A tyrosine on one helix of the target, a DUF2124 domain-containing protein from Methanosarcinaceae, lies against the first helix of a 71-residue minibinder. The site continues across a patch of phenylalanines and methionines bordered by charged residues. All structures and binding outcomes here are computed, not measured.

Target sequence: MEVINNANGIGGLLTSFRGLVKDSKKVMFIGTAGFCTPFAEIMAYVLRDTPIEVGFIPDIRNHEAKAIVSTPSGMQIGEDIDYHADTVVLLGGLAMPKMNIDVNDIKKNLEDILEGSDSTTVIGVCFQSMFDTQCWIGPVDFDYIIDSDMAVSTIKV

Starting binder: QSRKEELKRLVRQMISSLKRAQKEVEEMLEDDDDDDDEDLRMFLQWLQRNLETAKEAENDPDELMDVLNSQ

Mutations are always in the binder, and each mutant is compared with the parent sequence, the best design up to that point.

In the first mutant, M14F/D36G/D39E/T53E, the replaced Met14 touched target Ile10 and Asp39 touched target Met130, while Asp36 and Thr53 had no stable partner. The mutant produces much tighter predicted binding and becomes the parent sequence. In a shifted pose, Phe14 reaches target Ile10, Pro38, Phe39 and Ile42. Glu39 lies along target Met96, Pro97 and Met130 and hydrogen-bonds to Gln134, Glu53 hydrogen-bonds to the target Ile10 backbone, and Gly36 makes only glancing contact. The larger ring and longer acids probably fill the interface better, but no single mutation can be credited.

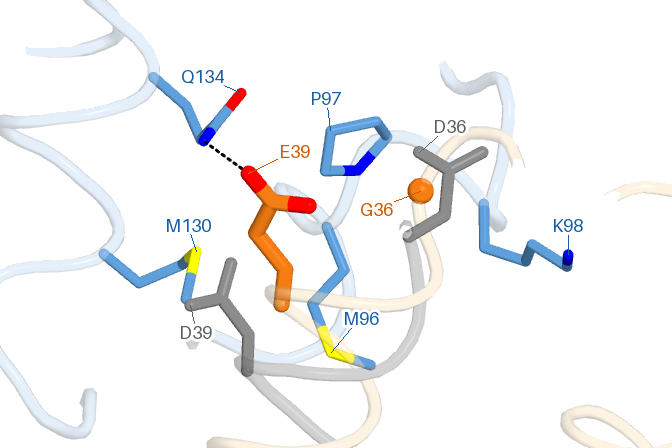
D39E and D36G beside target Met96, Pro97, Lys98, Met130 and Gln134, with old side chains gray, new ones orange and target residues blue. Here and below, any dashes link polar atoms that lie close in one sampled model; some don't hold up in repeat predictions, and the text doesn't count them.

L18P/F43Y/R49E/E53Q alters Leu18, which touches target Phe39; Phe43, set among target Phe35, Phe39, Met96 and Phe127; Arg49, salt-bridged to target Asp149; and Glu53, bonded to the target backbone. This mutant may well bind far less tightly than the parent sequence. No reliable complex emerges. Proline probably disrupts the first helix, and Glu49 would face a like charge.

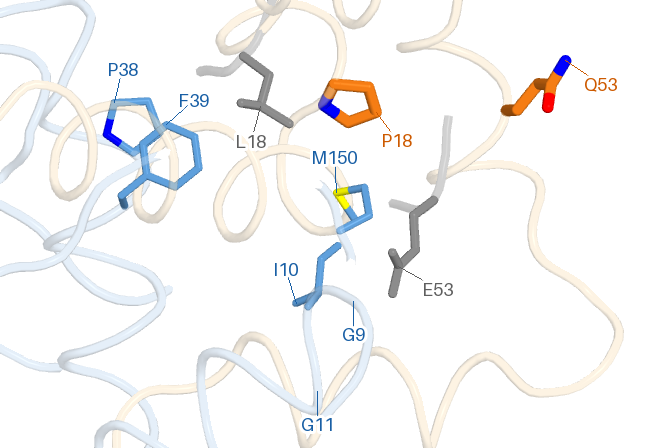
E53Q and L18P, laid onto the earlier pose, near target Ile10, Pro38, Phe39 and Met150.

L10K/F43E/W46F/V67A changes Phe43 along with Leu10, which rests on target Ile42 and Tyr45; Trp46, which meets target Phe39 and Phe127 and hydrogen-bonds to Ser148; and Val67, beside target Gly11. The predicted outcome is a large loss of binding. The binder cannot be placed with confidence. Burying charges at positions 10 and 43 against nonpolar surfaces is a plausible cause.

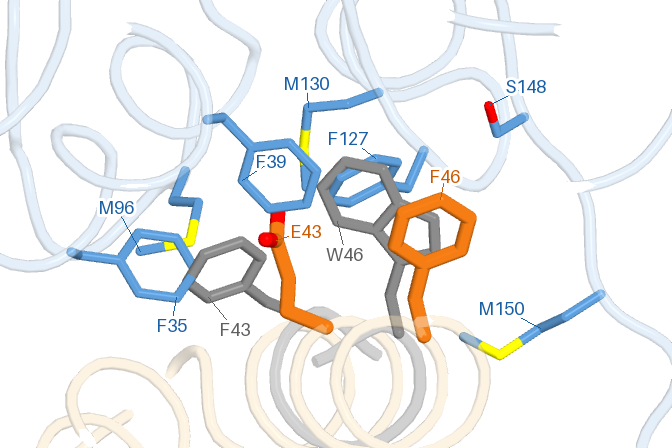
W46F and F43E near target Phe35, Phe39, Met96, Phe127 and Ser148.

R3K/E39L/L40M/L64Y replaces Arg3, paired with target Asp49; Glu39, bonded to target Gln134; Leu40, against target Met96; and Leu64, which grazes target Ile10. Under this mutant, interaction is expected to be strongly disfavoured. Met40 still meets target Met96 and Tyr64 settles on target Ile10, but Lys3 loses the salt bridge and Leu39 the hydrogen bond. The added nonpolar contact apparently fails to compensate.

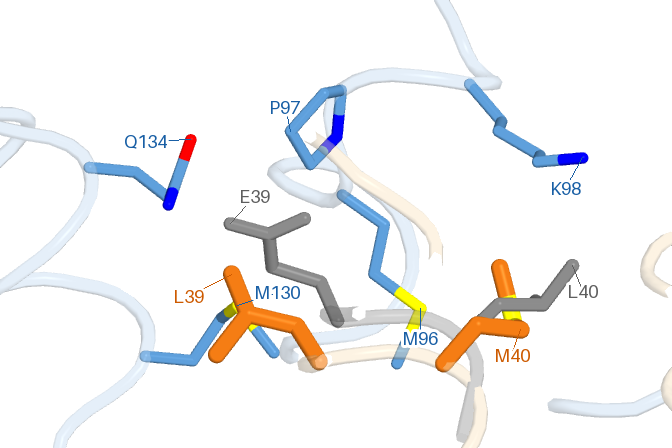
E39L and L40M beside target Met96, Pro97, Met130 and Gln134.

Q13N shortens a side chain on the first helix that hydrogen-bonds to target Glu41 and the Met75 backbone. For predicted binding, it is inconsequential, and the parent sequence stays. Asn13 only brushes target Ser73, suggesting that these bonds add little over the bonds either partner could make with water.

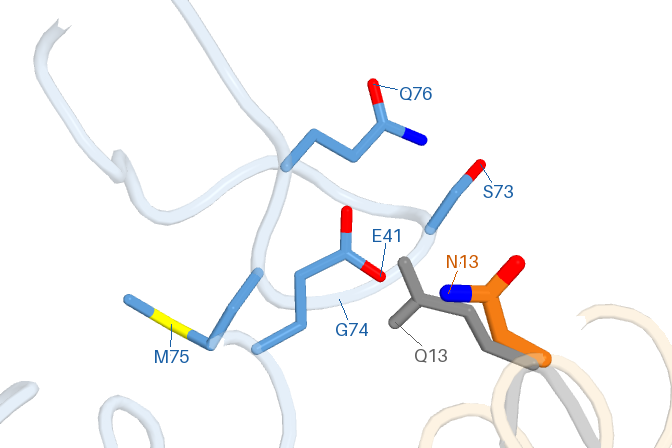
Q13N near target Glu41, Ser73, Gly74, Met75 and Gln76.

D35N/W46F/R49K/E53I changes loop residue Asp35, whose backbone bonds to target Lys98, and the binder residues facing target Ser148, Asp149 and Ile10. Compared with the parent sequence, it produces much looser modelled binding. Asn35 keeps its bond and Phe46 its aromatic neighbours, but Phe46 cannot hydrogen-bond to target Ser148, Lys49 misses target Asp149, and Ile53 cannot bond to the target backbone. These losses along the second helix probably add up.

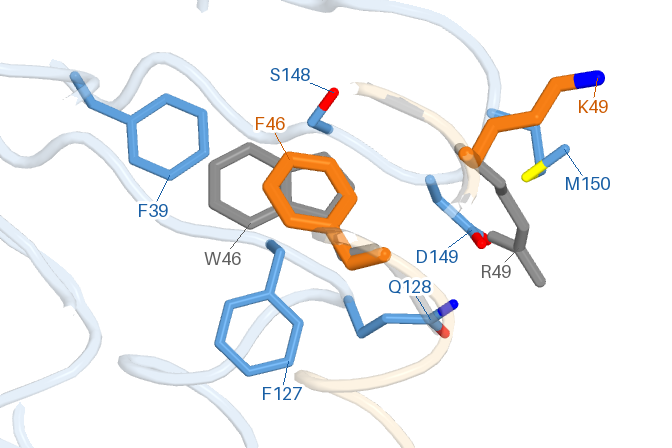
W46F and R49K near target Phe39, Phe127, Ser148, Asp149 and Met150.

L10Q/S17I exchanges Leu10, against target Ile42 and Tyr45, and Ser17, against target Pro38. This mutant is predicted to bind far less tightly than the parent sequence. The pose shifts: Gln10 hardly reaches the target, Ile17 moves to target Tyr45 and Gly74, and binder Glu6 loses its salt bridge to target Arg48. A polar group on a nonpolar patch, or a branched side chain at position 17, may displace the helix.

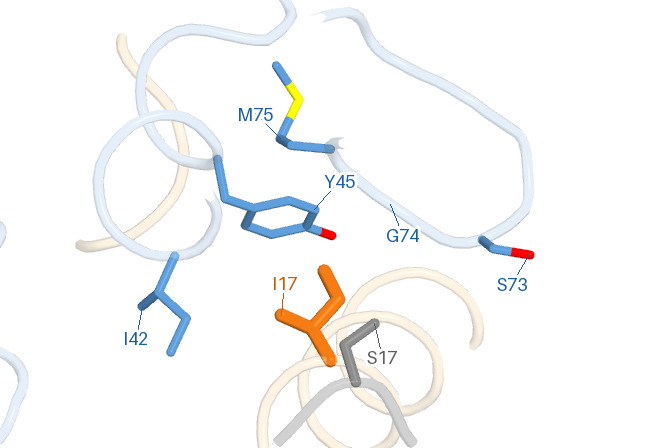
S17I near target Ile42, Tyr45, Gly74 and Met75, with the old binder laid onto the new pose.

S17R/E24M changes Ser17, beside target Pro38, and Glu24, beside target Phe35. The outcome is a gain in predicted binding, and this mutant becomes the parent sequence. Arg17 keeps the proline contact, forms a salt bridge with target Glu41 and hydrogen-bonds to Gln76, while Met24 covers target Gly34 and Phe35. Both plausibly suit their surroundings, a cation near an acid and a nonpolar chain on a ring, though their contributions cannot be separated.

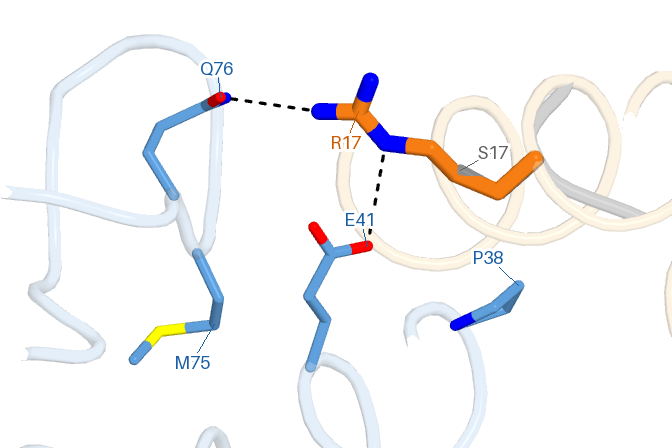
S17R beside target Pro38, Glu41, Met75 and Gln76.

D37S replaces an aspartate on the second helix that is salt-bridged to target Lys98. Interaction is expected to be essentially unaffected, and the mutation is not kept. Ser37 scarcely touches the lysine. The ion pair may be too exposed to matter, or the neighbouring acidic loop may compensate.

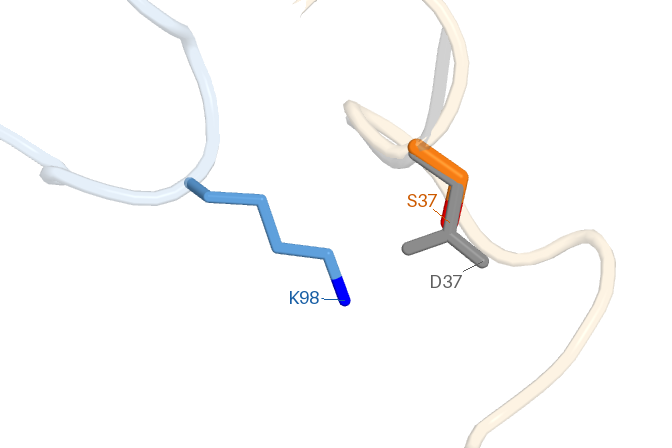
D37S beside target Lys98.

F43Y adds a hydroxyl to the ring lying among target Phe35, Met96 and Phe127. It makes no real difference to modelled binding and is not adopted. Tyr43 keeps those contacts, adds target Phe39 and hydrogen-bonds to the Phe35 backbone, perhaps just offsetting the cost of burying the hydroxyl. This substitution is thus an unlikely cause of the loss predicted for L18P/F43Y/R49E/E53Q.

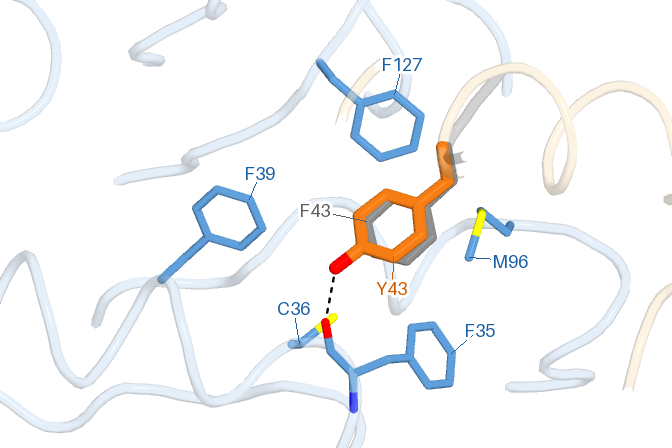
F43Y among target Phe35, Phe39, Met96 and Phe127.

L10A trims the leucine that contacts target Ile42 and Tyr45. It produces tighter predicted binding and is carried into the parent sequence. Ala10 retains only the tyrosine contact, but the binder Leu7 backbone now hydrogen-bonds to target Tyr45 and binder Leu18 reaches target Pro38. A small, helix-favouring residue probably lets the helix seat better, consistent with the poor predictions for the mutants carrying the longer lysine or glutamine here.

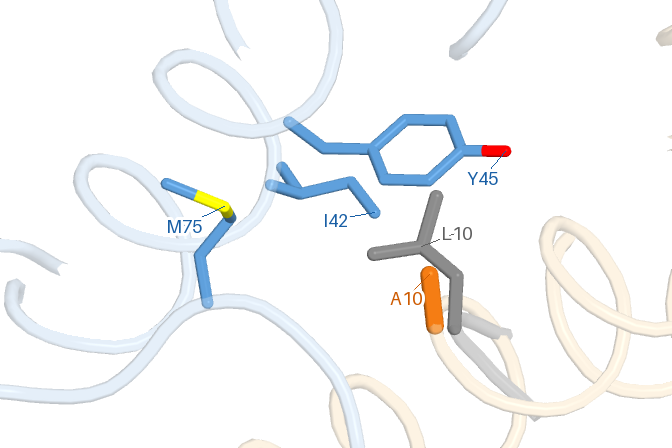
L10A near target Ile42, Tyr45 and Met75.

D37S/A57H changes Asp37, the partner of target Lys98, together with Ala57, which has no lasting target contact. The mutant may well bind as tightly as the parent sequence, which is retained. His57 touches target Ile10, and binder Asp34 takes over the salt bridge, suggesting that the acids around the loop can substitute for one another.

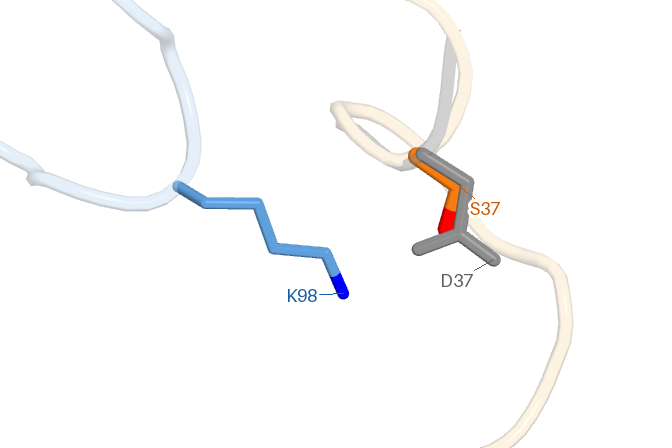
D37S next to target Lys98.

Q13N/D34G/E52A/K55Q alters Gln13, now bonded to target Gln76 and the Met75 backbone; Asp34, which skims target Lys98; and Glu52 and Lys55, which lack target partners. The computed outcome is no real change in binding, so the parent sequence stands. Asn13 makes only faint contacts and the other new residues make no stable ones, so these positions appear peripheral.

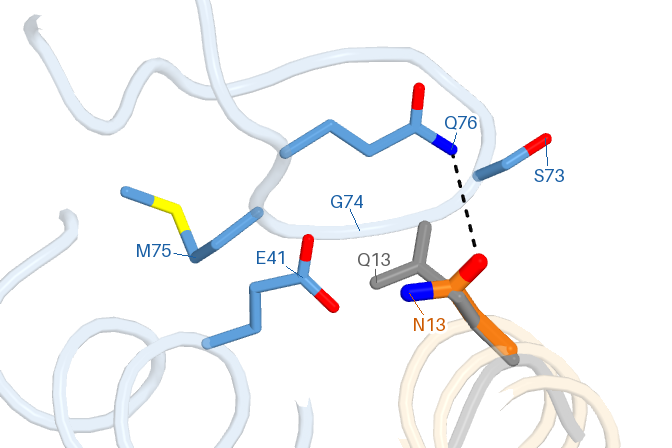
Q13N near target Glu41, Ser73, Met75 and Gln76.

Q13N/E30A pairs the same glutamine substitution with a change at Glu30, which does not engage the target. Interaction is predicted to be unaffected, and neither mutation is kept. Asn13 holds the bond to target Gln76. Binder Trp46 loses its bond to target Ser148, implying that this bond alone is dispensable.

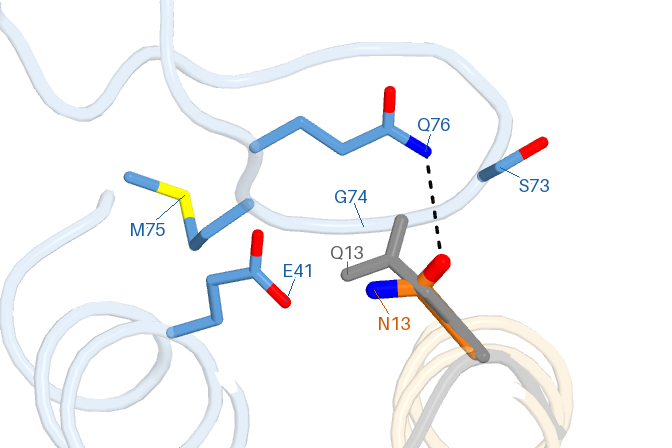
Q13N alongside target Gly74, Met75 and Gln76.

Q13N/F43Y changes both the glutamine facing target Met75 and the ring facing target Phe35. For predicted binding, the combination is inconsequential and is set aside. Asn13 and Tyr43 hydrogen-bond to the backbones of those respective residues, and two individually tolerated changes appear to remain so together.

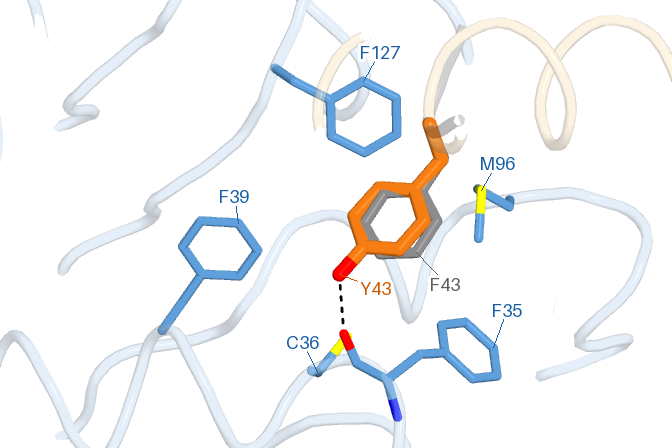
F43Y surrounded by target Phe35, Phe39, Met96 and Phe127.

R20E/F43Y reverses the charge of Arg20, which has no persistent target contact in the parent sequence, and again modifies the ring facing target Phe35. It produces equivalent modelled binding and is not adopted. Glu20 also stays clear of the target, probably explaining why its charge matters little, and Tyr43 repeats its backbone bond.

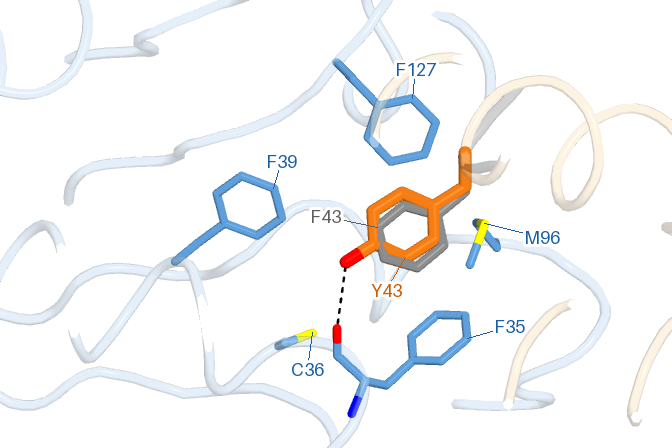
F43Y near target Phe35, Cys36, Phe39, Met96 and Phe127.

The best design carries L10A/M14F/S17R/E24M/D36G/D39E/T53E. It is predicted to bind far better than the starting binder, with a confidently modelled interface.

Final binder: QSRKEELKRAVRQFISRLKRAQKMVEEMLEDDDDDGDEELRMFLQWLQRNLEEAKEAENDPDELMDVLNSQ

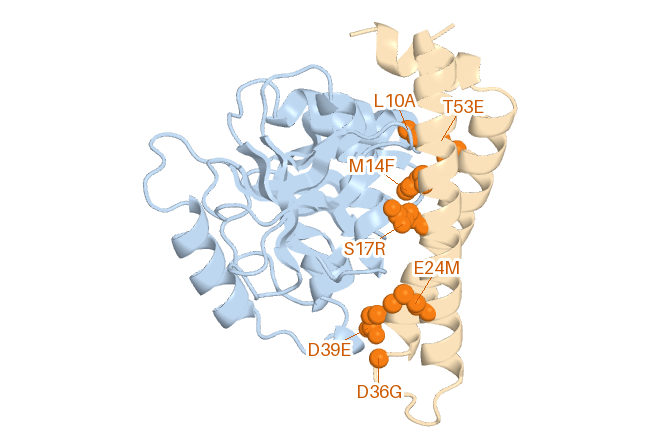
The whole final complex, with the target pale blue, the binder pale orange and side chains that differ from the start as orange spheres.

The predictions favour a binder that covers the target's nonpolar patch with aromatic residues: Phe14 against target Ile10, Pro38, Phe39 and Ile42, phenylalanine or tyrosine at position 43 near target Phe35 and Met96, and Trp46 against target Phe39 and Phe127. Binder Met24 extends this cover, while position 10, facing target Tyr45, does best with alanine. At the rim, the favoured designs use long charged side chains, pairing binder Arg3, Arg17, Glu39, Arg49 and Glu53 with target Asp49, Glu41, Gln134, Asp149 and the Ile10 backbone, respectively. Binder positions 13, 20, 30, 34, 37, 52, 55 and 57 tolerate the changes tried. The predictions argue against proline within the first helix, long polar residues at position 10, a charge at position 43, shrinking Trp46 and removing several rim bonds at once, although each of these warnings rests on mutants with more than one mutation.